# Notebook: a minibinder against the glycine cleavage system H protein

The target was the bacterial glycine cleavage system H protein, whose lipoyl-bearing arm shuttles intermediates between the enzymes that break down glycine. The binder was a helical minibinder of 85 residues.

Target sequence: MAEYLYNKTHEYLARKDGEYTVGISEFAVQELGDITFVELPAAGSEFRRGEPFATVESVKAVSEVYAPVDMAIVSVNEELAEHPELLNEDPLGNGYFAVVRVMDQSQISDLISDEDYKAMDKSGN

Starting design: SEEEENKRFEEFGKEVYELAKKMSNEELKEAIEVFLKYIKEKRGKYGTFREAFKNLSGEELIEAVKLRMARIADVMLKKVLKERQ

Co-folded model of the target and the binder:
Amino acid sequence: MAEYLYNKTHEYLARKDGEYTVGISEFAVQELGDITFVELPAAGSEFRRGEPFATVESVKAVSEVYAPVDMAIVSVNEELAEHPELLNEDPLGNGYFAVVRVMDQSQISDLISDEDYKAMDKSGN
Amino acid sequence: SEEEENKRFEEFGKEVYELAKKMSNEELKEAIEVFLKYIKEKRGKYGTFREAFKNLSGEELIEAVKLRMARIADVMLKKVLKERQ
């Protein structure tokens, strides 16, 4: 079963079957609405924690997606690029953004557990 | 402003959605194919609309607006088809 860890800007790092993937939470997708376009990085690119690595456009908004950890892009989800609605349908599964290599494993302990993330007050008044 | 333009795009999306609900499944599929063909032809030409709005003017900005509208329309028509399944 995949374990999901989150940062405060609603990106996740997940581990399943020895791989790390990154994406955005169900809450983030709900806030964005209907997704129309996703701009993904090039494979082989590297990003520092807090740097934008992707951009999401929806019907009502455009939002940058920030690296949750120092990471190198191994591959990107080409299905998401071609079918951005996958992000609405399955953001934690088929709507993932990229497979990554974590460059600084110590940063993982700074991420928010799935349990704590679900308990957070995320309401934007 | 970007916020004002996003509200206009959101209103456009709602109008397309309401129109799509009046279309047959066959009409929806035909329209989606037209929008996808256009989107594919423009793939990679512009980045996000935020970048286009910031950096472009004149005819190039108009083309970026058309591309975003096409993407919105594609999504809304697909949404209606999915709701009918």

The structures were modelled, and every change in binding was a prediction, not a measurement.

The site on the target combined greasy and charged surface. Phe37, Val59 and Val62 offered nonpolar contact; Asp34, Glu39, Glu57, Glu85 and Glu89 made much of the rest acidic, with Lys60 a basic exception. The binder's helix 4 supplied most of the starting interface. Its Arg68, Lys78, Lys79 and Lys82 formed salt bridges with target Glu57, Glu85, Asp34 and Glu89, while Arg71, Ile72, Val75 and Met76 packed between them. Helix 1 placed Asn6 and Glu10 by target Lys60. Thr48, in a loop, packed on target Phe37, Glu39 and Thr55. At the start of helix 3, the backbone of Phe49 hydrogen-bonded to target Glu57, and the Arg50 side chain reached the backbone of target Val62.

## 1. Phenylalanine in place of Arg71

This candidate put phenylalanine in place of Arg71 on helix 4, and the calculation strongly disfavored it against the starting design. Arg71 had packed on target Phe37. The new ring could not be placed with confidence, so its contacts are unknown. The substitution removed a positive charge facing a largely acidic surface, which may be why it fared badly. Arg71 stayed.

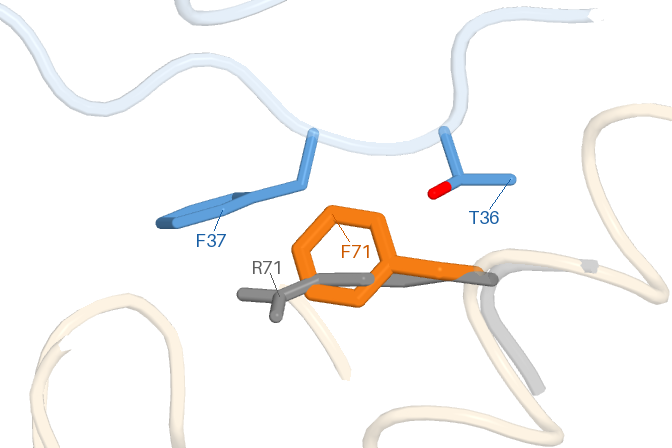
Close-up of phenylalanine in place of Arg71, with target Thr36 and Phe37; the old side chain is gray, the new one orange and the target blue. Only one of the repeated predictions is pictured each time, with dashes for its possible hydrogen bonds; the discussion ignores those that don't recur across predictions.

## 2. Histidine in place of Glu10, lysine in place of Met76

Two substitutions came together: histidine for Glu10 on helix 1 and lysine for Met76 on helix 4. The pair was disfavored by the calculation relative to the best design so far. Glu10 had packed on target Val59 and Lys60; histidine kept only Lys60. Lys76 gained a salt bridge with target Asp34 and still packed on Val59. Losing a negative charge beside Lys60 may have cost more than the new salt bridge returned, but the pair cannot be separated. Neither change was kept.

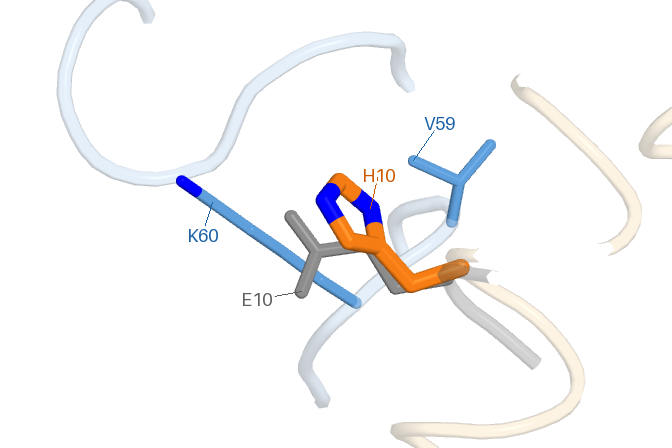
Close-up of histidine in place of Glu10, with target Val59 and Lys60.

## 3. Lysine in place of Ile72

Here lysine replaced Ile72 on helix 4, a change strongly disfavored by the calculation. Ile72 had packed on target Val59, one nonpolar side chain against another. The model gave no reliable position for the lysine. A charged group is a poor match for valine, which probably explains the result. The best design so far was unchanged.

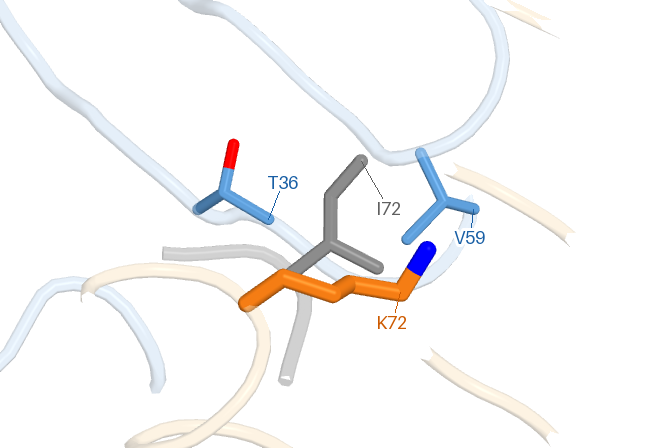
Close-up of lysine in place of Ile72, with target Thr36 and Val59.

## 4. Tyrosine in place of Glu5

Tyrosine took the place of Glu5 on helix 1, and the calculation favored this candidate over the best design so far. Neither side chain held a steady contact with the target. Elsewhere, binder Arg68 gained a hydrogen bond to target Thr36, while Asn6 and Glu10 lost their packing on Lys60 and Arg50 lost its hydrogen bond to the backbone of Val62. These contacts do not explain the gain. Tyr5 was carried forward.

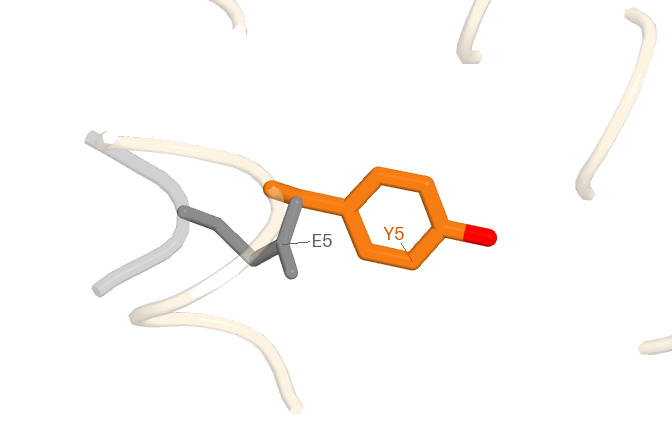
Close-up of tyrosine in place of Glu5, with no target residue close enough to be drawn.

## 5. Isoleucine in place of Met76, histidine in place of Lys78

With Tyr5 in place, this candidate combined isoleucine for Met76 and histidine for Lys78, both on helix 4. The calculation strongly disfavored the pair. Met76 had packed on target Val59; isoleucine made only light contact with Asp34. Lys78 had formed a salt bridge with target Glu85, which histidine merely grazed. The lost salt bridge is a likely part of the cost, though the two effects cannot be told apart. Both original residues remained.

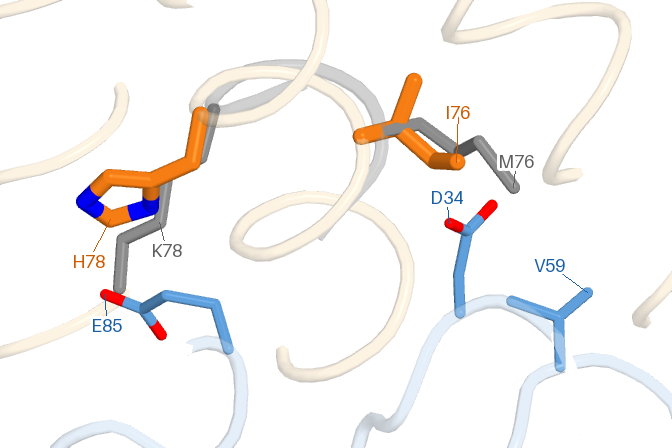
Close-up of isoleucine in place of Met76 and histidine in place of Lys78, with target Asp34, Val59 and Glu85.

## 6. Leucine in place of Arg71

Leucine now stood in place of Arg71, and the calculation disfavored it against the best design so far. The arginine had packed on target Phe37, whereas leucine touched Thr36 and Phe37 only lightly. As with phenylalanine at this position, a positive charge was lost over an acidic surface, a plausible reason for the poorer ranking. Arg71 was retained.

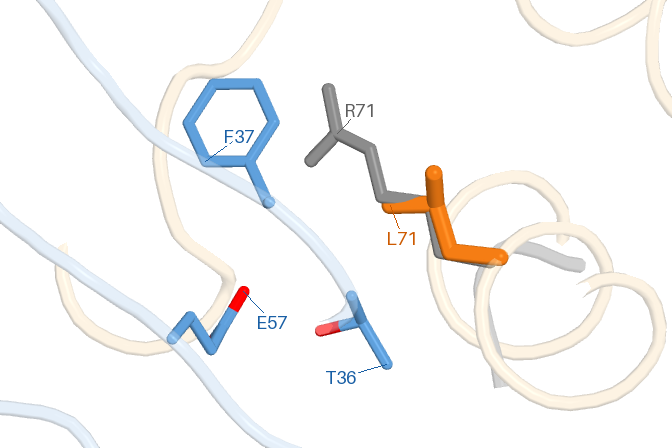
Close-up of leucine in place of Arg71, with target Thr36, Phe37 and Glu57.

## 7. Serine in place of Arg71, methionine in place of Lys79

This candidate paired serine for Arg71 with methionine for Lys79, another helix 4 residue. Together they were strongly disfavored by the calculation. Serine made slight contact with target Thr36 and lost the packing on Phe37. Met79 still packed on target Asp34, but without the salt bridge Lys79 had made. Binder Glu10 gained packing on Val59 and Arg43 on Phe37, while Arg68 lost its hydrogen bond to Thr36. Two positive charges had gone from an acidic site, which may account for the drop, but not for each residue's share. Neither substitution was kept.

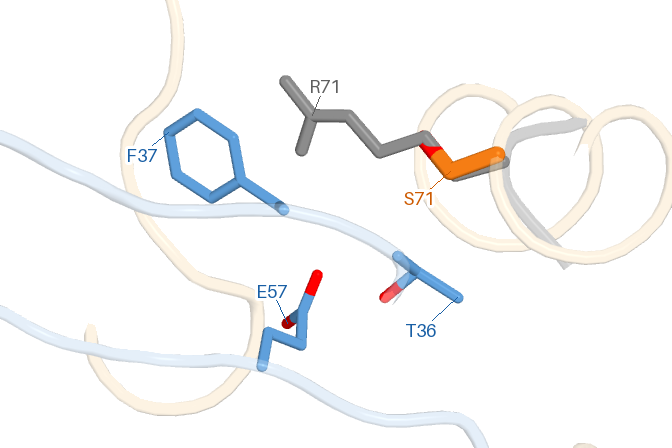
Close-up of serine in place of Arg71, with target Thr36, Phe37 and Glu57.

## 8. Glutamate in place of Arg68

Glutamate replaced Arg68 at the start of the helix 4 contacts, and the outcome was disfavored by the calculation. Arg68 had formed a salt bridge with target Glu57 and hydrogen-bonded to Thr36 and to the backbone of Ser58 and Val59. Glu68 instead sat near Glu57 with the same charge, so repulsion is the likely problem. New salt bridges, from binder Lys40 to target Glu82 and from Arg71 to Glu57, did not make up for it. Arg68 stayed.

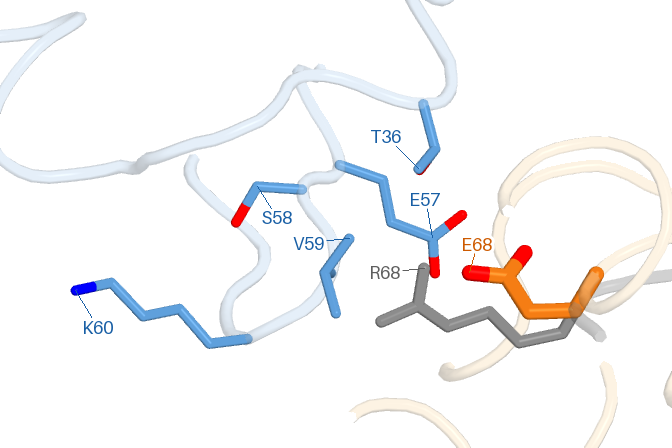
Close-up of glutamate in place of Arg68, with target Thr36, Glu57, Ser58, Val59 and Lys60.

## 9. Isoleucine in place of Val75

In this candidate isoleucine replaced Val75, midway along helix 4. The calculation strongly favored it over the best design so far. Valine had packed on target Asp34 and Thr36; isoleucine kept Thr36, left Asp34, and added Ile35 and Glu85. Met76 lost its packing on Val59. The slightly larger nonpolar side chain probably filled the space better. Ile75 joined Tyr5 in the best design so far.

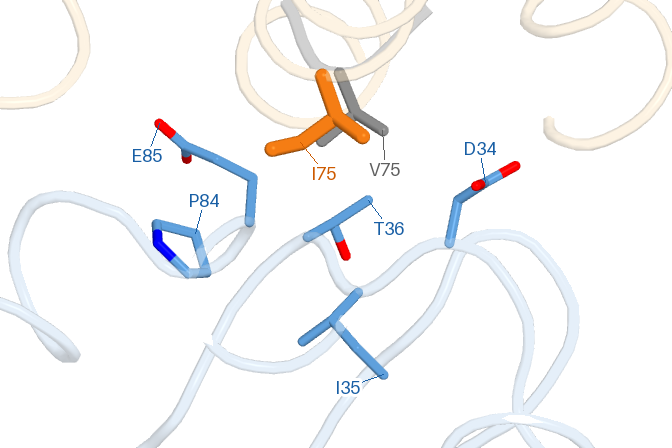
Close-up of isoleucine in place of Val75, with target Asp34, Ile35, Thr36, Pro84 and Glu85.

## 10. Leucine in place of Arg71, with Ile75 present

The leucine substitution at Arg71 was repeated on the new background, where the calculation strongly disfavored it. This time leucine did pack on target Phe37, as the arginine had, and binder Arg43 gained packing on Glu82. Lost packing therefore cannot be the whole story. The missing positive charge remains a reasonable explanation, common to every replacement tried here. Arg71 was kept.

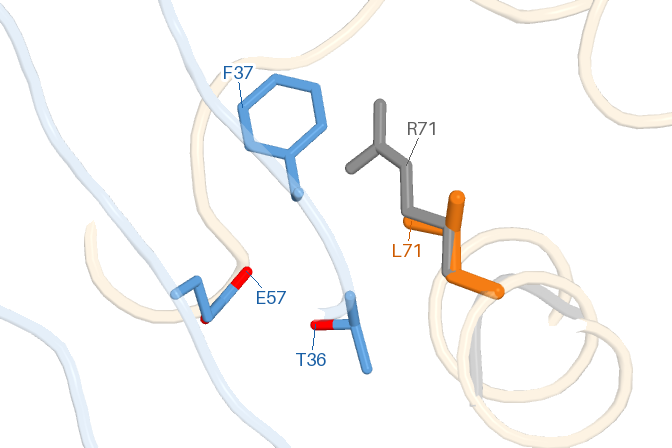
Close-up of leucine in place of Arg71, with target Thr36, Phe37 and Glu57.

## 11. Arginine in place of Glu10, methionine in place of Lys78

Arginine for Glu10 and methionine for Lys78 were tried together, and the calculation strongly disfavored the pair. Arg10 still packed on target Lys60, but now with a matching charge. Met78 still packed on target Glu85, without the salt bridge. Each change replaced a favorable charge pairing with something poorer, a likely reason that cannot be divided between them. Arg50 gained packing on Val62, and binder Asp74 no longer sat close to like-charged Glu85. The best design so far stood.

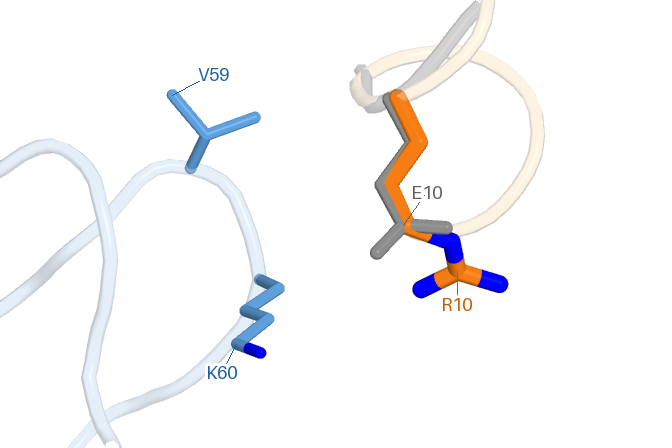
Close-up of arginine in place of Glu10, with target Val59 and Lys60.

## 12. Valine in place of Ala73

Valine replaced Ala73 on helix 4, and this was disfavored by the calculation. Neither residue had a steady contact with the target, and the one listed change, new packing of binder Arg50 on Val62, would not suggest a loss. The contacts leave the result unexplained. Ala73 remained.

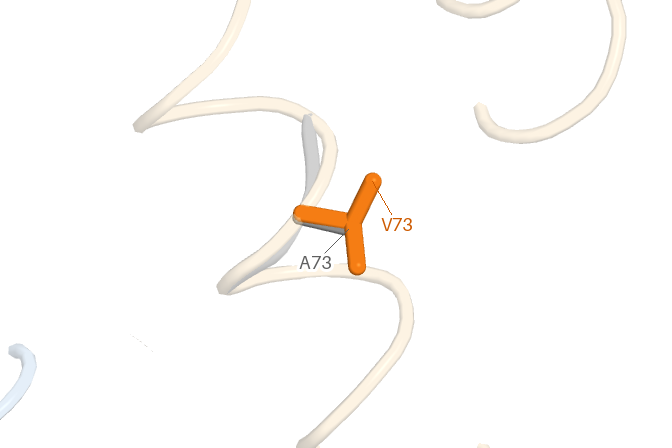
Close-up of valine in place of Ala73, with no target residue close enough to be drawn.

## 13. Valine in place of Gly47, leucine in place of Thr48

Two neighboring loop residues changed at once: valine for Gly47 and leucine for Thr48. The calculation strongly disfavored the combination. Yet Val47 packed on target Phe37 and Glu39, which glycine had only brushed, and Leu48 kept threonine's packing on Phe37, Thr55 and Glu57. Contact was not lost, so the interface does not show why the pair fared badly. Both original residues were retained.

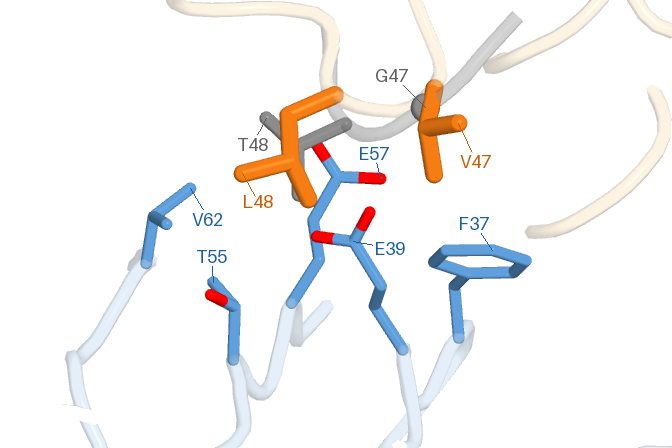
Close-up of valine in place of Gly47 and leucine in place of Thr48, with target Phe37, Glu39, Thr55, Glu57 and Val62.

## 14. Glutamate in place of Arg50

Glutamate replaced Arg50 on helix 3, and the calculation was neutral: the candidate ranked about level with the best design so far. Both side chains made only marginal contact with target Glu57 and Val62. With so little contact in this model, even a reversed charge may have mattered little. The substitution was not carried forward.

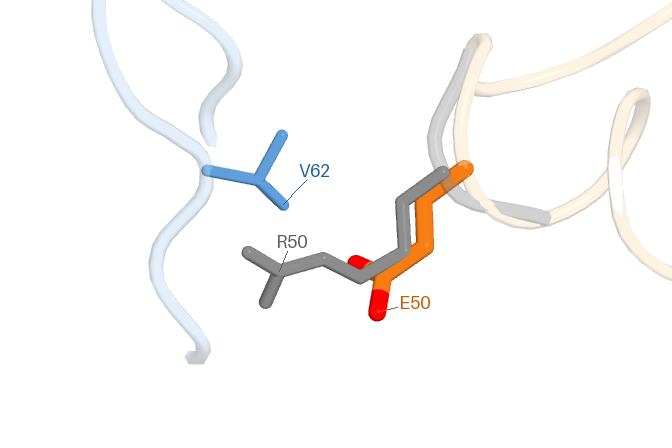
Close-up of glutamate in place of Arg50, with target Val62.

## 15. Methionine in place of Phe53, tryptophan in place of Asp74

This candidate joined methionine for Phe53 on helix 3 with tryptophan for Asp74 on helix 4, and the calculation favored it. Position 53 had no steady target contact before or after. Asp74 had sat near target Glu85 with the same charge; Trp74 packed on Glu82 and Pro84. Removing that repulsion and adding a broad aromatic surface may have helped, but the contribution of Met53 is unknown. Binder Asn6 regained Lys60, and Lys40 packed on and formed a salt bridge with Glu82. Thr48 lost Glu57, and Arg68 lost hydrogen bonds to Thr36 and the backbone of Val59. Both substitutions were carried forward.

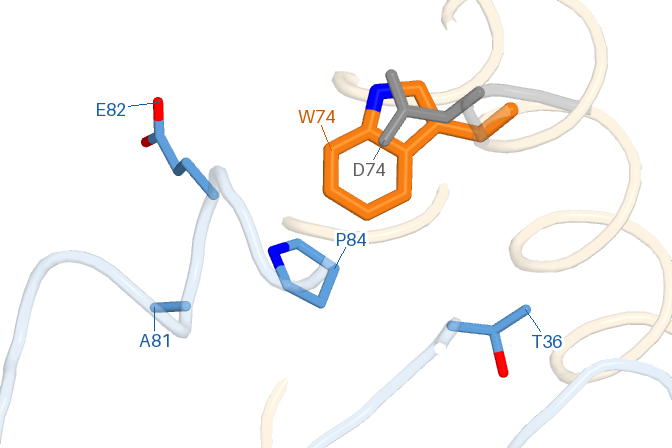
Close-up of tryptophan in place of Asp74, with target Thr36, Ala81, Glu82 and Pro84.

## 16. Histidine in place of Lys78

Histidine alone replaced Lys78, and the calculation strongly disfavored it against the best design so far. Lys78 had formed a salt bridge with target Glu85 and a hydrogen bond to the backbone of Glu82. Histidine only packed on Glu85. Nearby, Lys40 and Trp74 also lost their contacts with Glu82. Histidine is shorter and less reliably charged than lysine, a likely reason for the loss. Lys78 stayed.

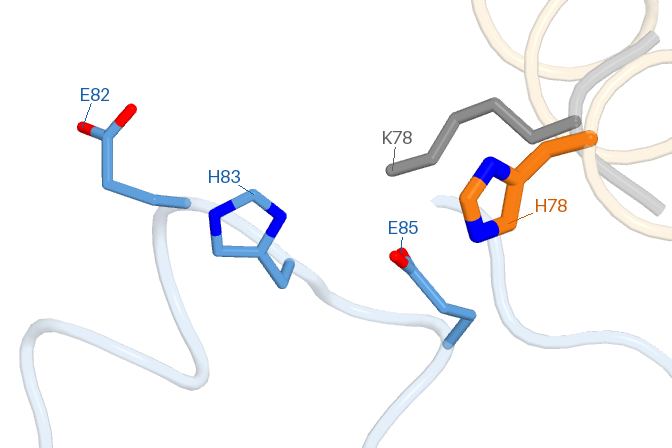
Close-up of histidine in place of Lys78, with target Glu82, His83 and Glu85.

## The final design

The overall best was the candidate from trial 15, carrying Tyr5, Met53, Trp74 and Ile75. The calculation strongly favored it over the starting design, with a confidently modelled interface.

Final design: SEEEYNKRFEEFGKEVYELAKKMSNEELKEAIEVFLKYIKEKRGKYGTFREAMKNLSGEELIEAVKLRMARIAWIMLKKVLKERQ

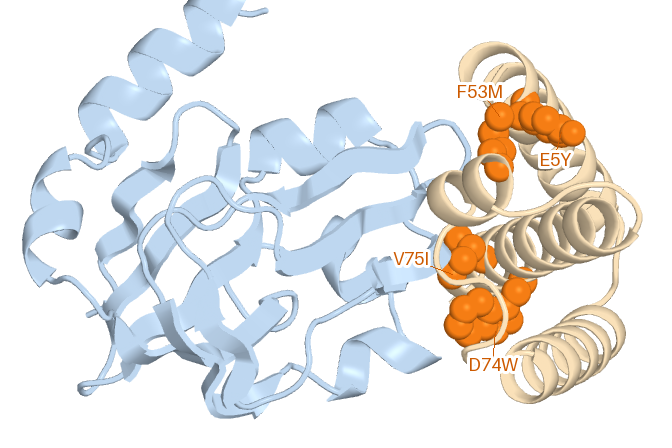
The whole final complex, with the target pale blue, the binder pale orange and the side chains that differ from the start shown as orange spheres.

## What this target wants from a binder

The predictions favor a helix that alternates basic and nonpolar side chains across this acidic, partly greasy surface. Lysine at 78, facing target Glu85, has the clearest support: histidine alone was strongly disfavored, and both pairs that replaced the lysine also fell. Arginine at 71 is favored over phenylalanine and leucine, even when leucine packs on target Phe37. Arginine at 68 suits target Glu57; glutamate there does not. Lys79 pairs with Asp34, but it was tested only alongside a change at Arg71.

Between these charges, the predictions favor nonpolar residues: isoleucine at 72 against target Val59, not lysine, and isoleucine over valine at 75. Tryptophan at 74 looks promising against Glu82 and Pro84, though it was tested only with Met53. Methionine at 76 remains the safer choice, since its replacements failed only in pairs.

Glutamate at 10 fits beside target Lys60, again judged only from pairs. Gly47 and Thr48 are best left together, for reasons the contacts do not show. Position 50 tolerated a charge reversal in one background. The gain from Tyr5 and the loss from Val73 are reminders that residues without steady target contact can still shift a prediction. Above all, the predictions advise against placing negative charge near Glu57 or giving up the lysine that meets Glu85.